Designing a minibinder for FliS

The target is the bacterial flagellar secretion chaperone FliS.

Target sequence: MTGGGFRAYQKTEVVTADPKKLVILCYEGAISSLKLAKTKLYAREYEAKGNAVQNALDLLNELRGALDFEKGGEIARNLDLLYAYWTRHIINAGMDQDPRGFDPVISMLEEIKSALEVAYFGSREGPWK

Starting binder: VSEEDLTPDDVREIAEDVIEDALEIASSSDVEDSAKAVEYFARAIAADGPGLRRFLRRFFGRR

Computed backbone of the complex, before any changes:
């Protein structure tokens, strides 16, 4: 399978992409990793599930480290709270062997990613979506 | 009143606030103000662009 859109401009685009696209790539990566973790958990492939969960955690941690609390104020603080909650939630879902536990995080990530795409590209009907 | 005490309802409300802020940027009628707002919002989320870039290069390189 092709695995979402972030692979389309990977190594070369990552070198030249502006920060807005880099954030979208992180969100897409986290969503894709959580969906993979869910699939692997249903298949009882626990090592692969653990690797997928770790990938999602790495992306969330990197997003947290990128926040600017000086200039970002309330938005940065709100995102930090979300990233922390999601981190704990997906760890618990993985430990509880609960594939449905990933769904709330996936849903919120998808909603926020969509809102960011609208904000960054100035259209409610983003042409590439 | 700490991050560890957030309920699912609290988290949903916080997510909705972020979404509303992002969508308000998109609905600005003033092009110059909209561009400035997008920059502040983008900076709030990813002030360390080089850091994200380095991470993603490694992340994709593992594949």
């Amino acid at each position: 399978m092709t695995g979402g859109g972030f692979r389309a401009y990977q190594k070369t685009e990552v070198v030249t992409a502006d920060p807005k696209k880099l954030v979208i790539l992180c969100y897409e990566g986290a969503i894709s990793s959580l969906k993979l973790a869910k699939t692997k958990l249903y298949a009882r492939e626990y090592e692969a599930k653990g690797n997928a969960v770790q990938n999602a955690l790495d992306l969330l941690n990197e997003l947290r480290g990128a926040l600017d609390f000086e200039k970002g104020g309330e938005i940065a603080r709100n995102l930090d709270l979300l990233y922390a909650y999601w981190t704990r939630h997906i760890i618990n879902a993985g430990m509880d062997q609960d594939p449905r536990g990933f769904d709330p995080v996936i849903s919120m990530l998808e909603e926020i990613k969509s809102a960011l795409e609208v904000a960054y590209f100035g259209s409610r009907e983003g042409p590439w979506k | 009143v700490s991050e560890e005490d957030l309920t699912p309802d609290d988290v949903r409300e916080i997510a909705e606030d972020v979404i509303e802020d992002a969508l308000e940027i998109a609905s600005s009628s003033d092009v110059e103000d909209s561009a400035k707002a997008v920059e502040y919002f983008a900076r709030a989320i990813a002030a360390d662009g080089p850091g994200l870039r380095r991470f993603l290069r490694r992340f994709f390189g593992r594949r």

Every structure and binding verdict here is predicted, not measured.

Q: Are binder substitutions I14R and R62L likely to make it stickier than the reference (the best design so far, initially the starting binder)?

A: No, likely less sticky. I14, on helix 1, normally rests against the target's N78, L81 and L82, while loop residue R62 grazes target N55 and D58. The candidate cannot be placed reliably, so contacts cannot explain the decline.

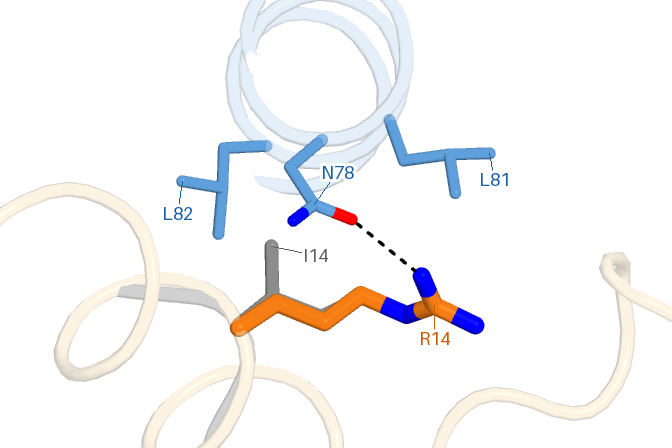
Binder substitution I14R by target N78, L81 and L82, with the old side chain gray, the new one orange and target residues blue. Only one of the repeated predictions is pictured each time, with dashes for its possible hydrogen bonds; a bond that most other predictions lack is treated as absent in the text.

Q: Is binding gained or reduced with I14K and R62H?

A: Greatly reduced, by prediction. Lysine brings charge toward the target's leucines, and histidine shortens the reach of position 62. Again no dependable pose emerges, leaving the cause open.

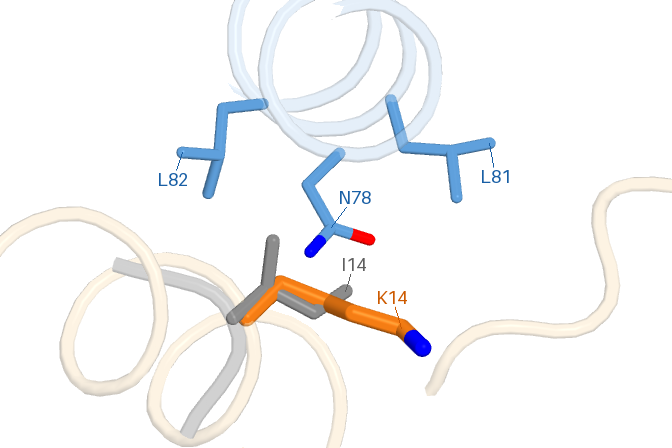
Binder I14K beside target N78, L81 and L82.

Q: After A15V, R43H and R53D, does the binder hold the target more or less avidly?

A: More avidly, the prediction suggests, and this candidate becomes the reference. On helix 1, alanine reaches only target L82, whereas valine adds M108 and I112, plausibly filling a hydrophobic hollow. Position 43, on helix 2, skims target D68 either way. On helix 3, D53 trades arginine's hydrogen bonds to the backbone of target V14, V15 and A17 for bonds to target Y9. No single substitution can take the credit.

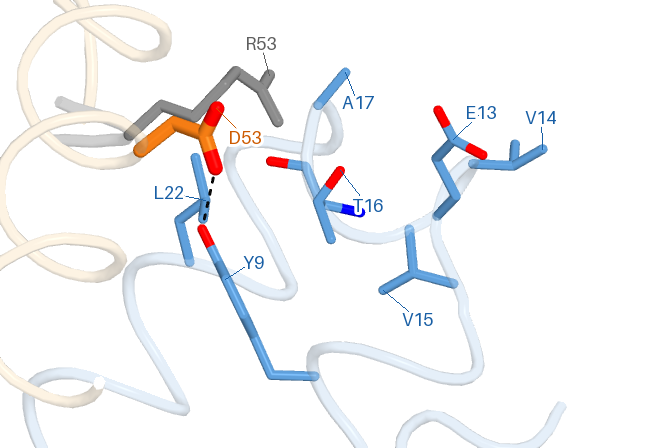
Binder R53D among target Y9, V14, V15, A17 and L22.

Q: Would dropping S34R with I45P from the panel mean missing a better binder?

A: No, predicted binding declines. Both sit on helix 2, where position 34 makes no lasting contact. I45 nestles among target V23, L67, L79 and L116, but proline meets only target P19, and the binder shifts. Lost hydrophobic packing and proline's strain on a helix are plausible causes.

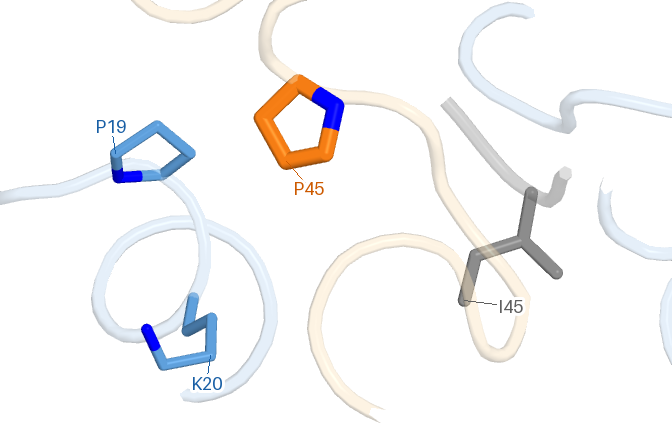
Binder I45P near target P19 and K20, with the reference overlaid on the candidate's pose.

Q: Consider I14H, L56W and G61L. Do they raise, lower or preserve binding?

A: They are predicted to lower it. Histidine adds a hydrogen bond to target N78. On helix 3, tryptophan keeps target L22 and C26 and exchanges Y9 for L25 and L59, while position 61 stays unengaged. Binder I45 loses target L67, but the contacts offer no clear explanation.

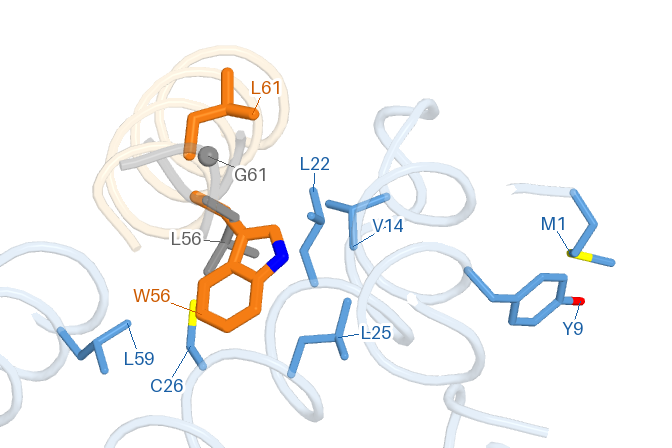
Binder L56W and G61L, with target Y9, L22, L25, C26 and L59.

Q: Are V18G and F59A likely to make the binder stickier?

A: No, likely far less sticky, with no trustworthy pose. V18 on helix 1 lies against target L79 and I112, and F59 on helix 3 against target N55 and L59. Both substitutions remove nonpolar surface, and glycine may also loosen its helix.

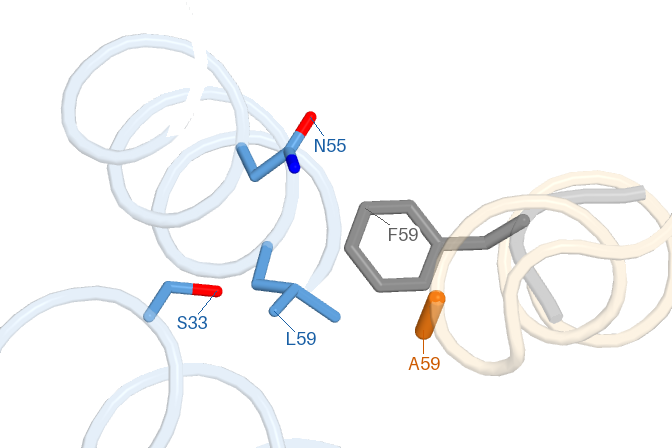
Binder F59A near target S33, N55 and L59, with the candidate overlaid on the reference's pose.

Q: Is binding gained or reduced with I19L and R62K?

A: Reduced, according to the prediction. On helix 1, leucine retains target E111 and I112 but loses A115, so isoleucine's branching may fit better. Neither residue at 62 holds a steady contact in this comparison.

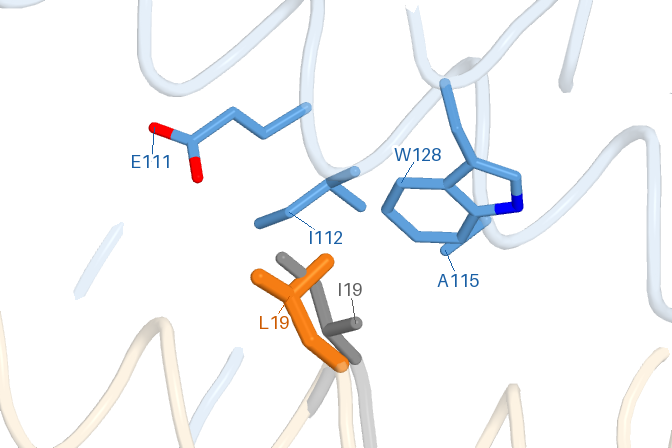
Binder I19L beside target E111, I112 and A115.

Q: After D21A and D53L, does the binder bind more or less avidly?

A: Apparently neither; predicted binding looks unchanged, and the reference stays. Position 21, on helix 1, brushes target I75 either way. Leucine at 53 gives up the hydrogen bonds to target Y9, keeps L22 and adds V14, suggesting those bonds are replaceable.

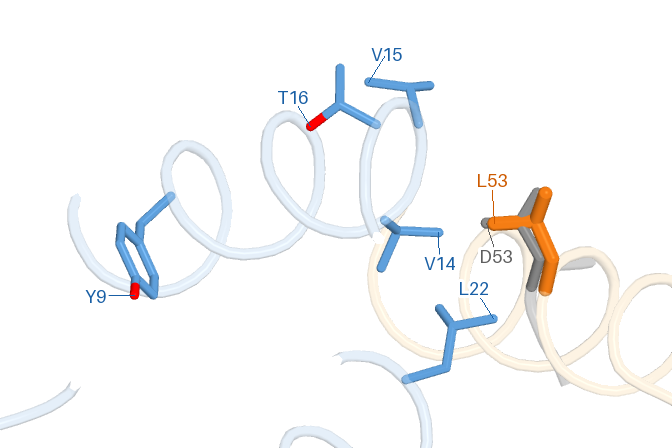
Binder D53L among target Y9, V14 and L22.

Q: If D17E with E39R leaves the panel, is a better binder missed?

A: No, binding is expected to decline. Position 17, on helix 1, only skims target N78 with either acid. Reversing the charge at 39, on helix 2, removes a salt bridge to target K20, which seems the likelier cause.

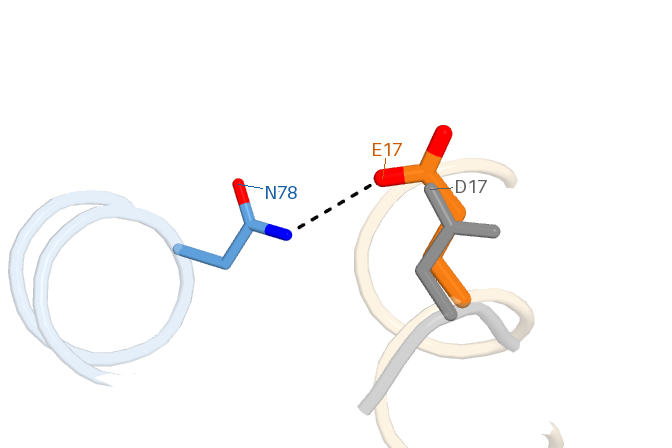
Binder D17E next to target N78.

Q: Take D17A and G49P. Do they raise, lower or preserve binding?

A: They raise predicted binding, and both enter the reference. Alanine remains marginal to target N78. Early in helix 3, glycine hardly reaches target L22, whereas proline settles against target P19, which binder H43 now also meets. Proline often suits a helix's start and may stiffen this one, though its effect is not isolated.

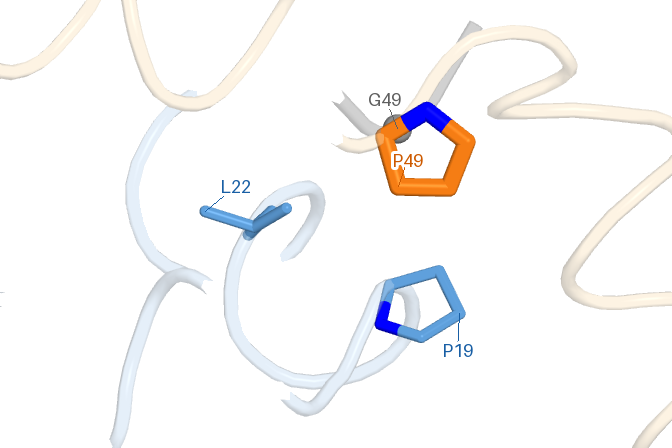
Binder G49P by target P19 and L22.

Q: Are A44H and I45A likely to make the binder stickier?

A: No, likely much less sticky. On helix 2, A44 shares a backbone hydrogen bond with target D68 and touches K71, while I45 fills the hydrophobic patch beside it. Neither replacement holds a steady contact, the binder shifts, and E39 loses target K20. This stretch appears to be an anchor.

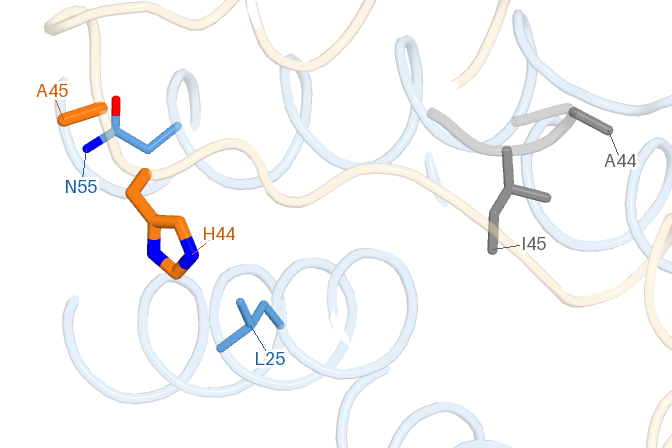
Binder A44H and I45A with target L25 and N55, the reference overlaid on the candidate's pose.

Q: Is binding gained or reduced with V38Y, L52R and F60Q?

A: Sharply reduced, by prediction. Tyrosine on helix 2 adds target L116 to valine's contact with Y120. On helix 3, arginine keeps target L22 but abandons C26 and E62 to hydrogen-bond with the backbone of target V14 and V15, and glutamine loses a faint contact with target L25 and G29. The pose shifts and helix 1 sheds contacts, perhaps from bulk at 38 or charge at 52.

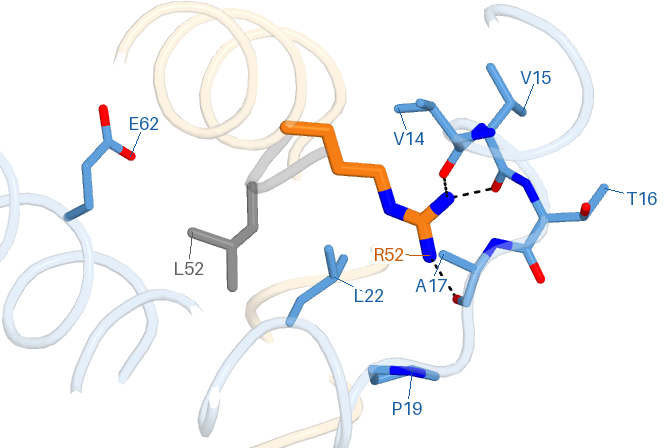
Binder L52R among target V14, V15, L22 and E62.

Q: After D21Y and A44I, does the binder bind more or less avidly?

A: More avidly, it seems from the prediction, making this the reference. Tyrosine lies against target I75, which aspartate only grazes. Isoleucine preserves the backbone bond to target D68 and extends from K71 to G72 and I75. Together they plausibly cover that nonpolar side chain better, even though binder F41 loses touch with it.

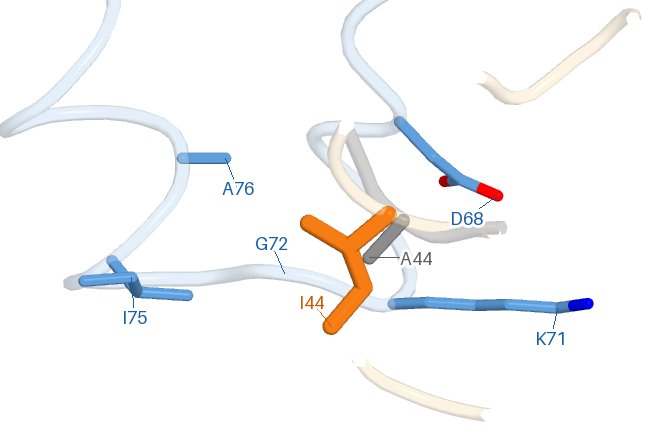
Binder A44I beside target D68, K71, G72 and I75.

Q: Would dropping S34R, A47G and F60Y from the panel mean missing a better binder?

A: No, predicted binding is about the same, so the reference stands. R34 stays unengaged. Glycine in the loop at 47 loses alanine's contact with target D68 but retains the backbone bond to target A66. Tyrosine at 60 meets target F6 and Y9 and hydrogen-bonds to the backbone of L25 and G29, without evident net benefit.

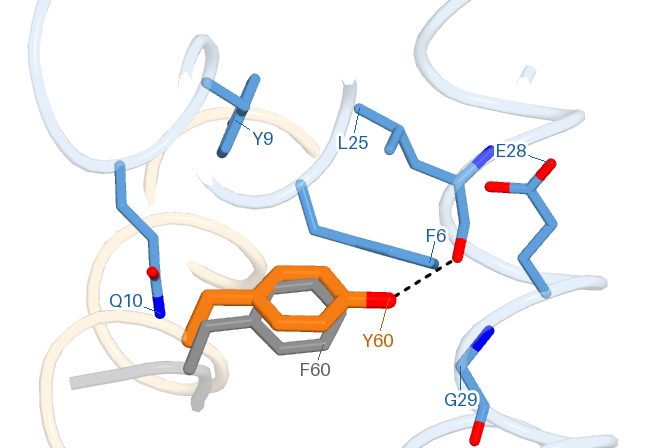
Binder F60Y among target F6, Y9, L25 and G29.

Q: Consider I14R with S34R. Does the pair raise, lower or preserve binding?

A: It is predicted to preserve it, and the reference stays. R34 again makes no lasting contact. R14 keeps isoleucine's neighbors, target N78, L81 and L82, and hydrogen-bonds to N78; its long carbon chain may supply the packing. The earlier decline with I14R could therefore reflect R62L or the different background.

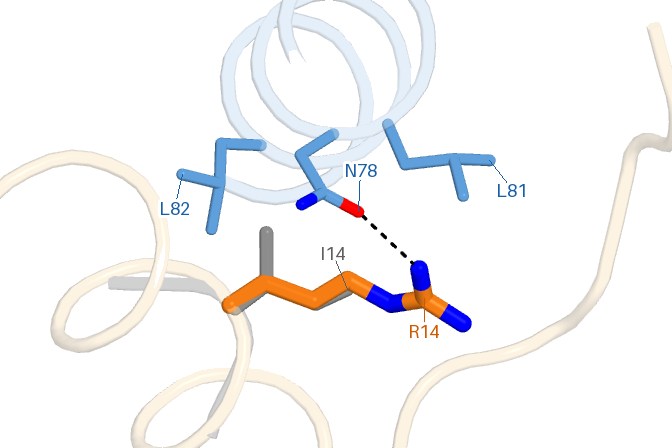
Binder I14R against target N78, L81 and L82.

Q: Are V38M, L52M and F60M likely to make the binder stickier?

A: No, likely unchanged, and none is carried forward. M38 keeps target A119 and Y120, M52 adds target V23 to leucine's contacts, and M60 reaches target F6, Y9 and Q10. Flexible, nonpolar methionine appears to adapt to each site.

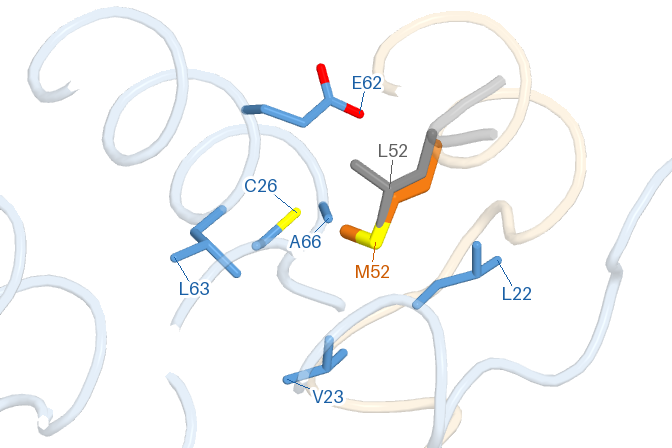
Binder L52M among target L22, V23, C26 and E62.

Q: Is binding gained or reduced with E4Q and V38W?

A: Reduced, the prediction says. Loop position 4 skims target R88 either way, though glutamine forfeits any charge attraction. Tryptophan adds target K20 and L116, but binder A42, I44 and I45 lose target Y120, I75 and L116 respectively. The large ring may crowd helix 2.

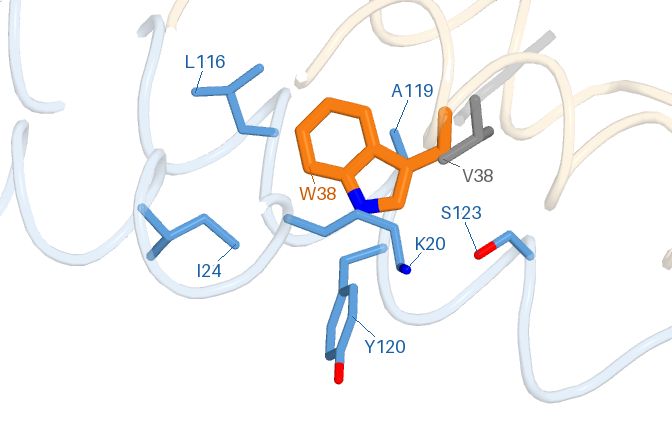
Binder V38W beside target K20, L116, A119 and Y120.

Q: Which design is best overall?

A: The reference carrying A15V, D17A, D21Y, R43H, A44I, G49P and R53D, which has a confidently modelled interface and is predicted to bind far better than the start.

Final binder: VSEEDLTPDDVREIVEAVIEYALEIASSSDVEDSAKAVEYFAHIIAADPPGLDRFLRRFFGRR

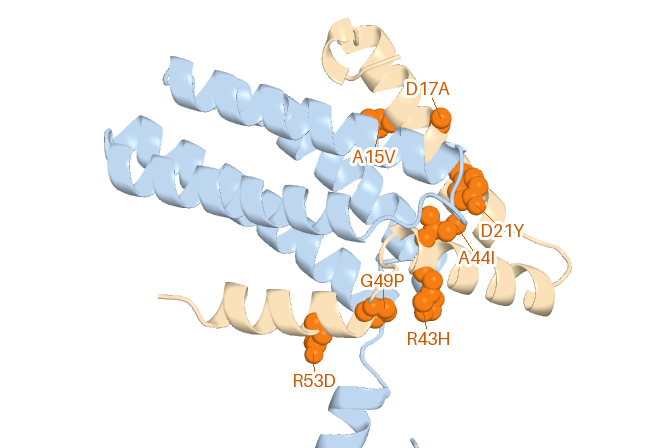
The final complex, with the target pale blue, the binder pale orange and side chains differing from the start as orange spheres.

Q: What does FliS want from a binder?

A: The predictions favor well-fitted nonpolar side chains on all three helices, though grouped substitutions make individual assignments tentative. On helix 1, that means branched V15, V18 and I19 around target I112, isoleucine or arginine at 14, and Y21 on target I75. On helix 2, it means I44 beside target I75, I45 among target V23, L79 and L116, and valine or methionine at 38. On helix 3, it means P49 against target P19, leucine or methionine at 52, and L56 and F59 by target C26 and L59 respectively.

The favored polar contacts are binder E39's salt bridge to target K20 and backbone bonds from binder 44 and 47 to target D68 and A66. Positions 34, 53 and 60 look more permissive. The predictions argue against shrinking 18, 45 or 59, proline at 45, large rings at 38, and positive charge at 39 or 52.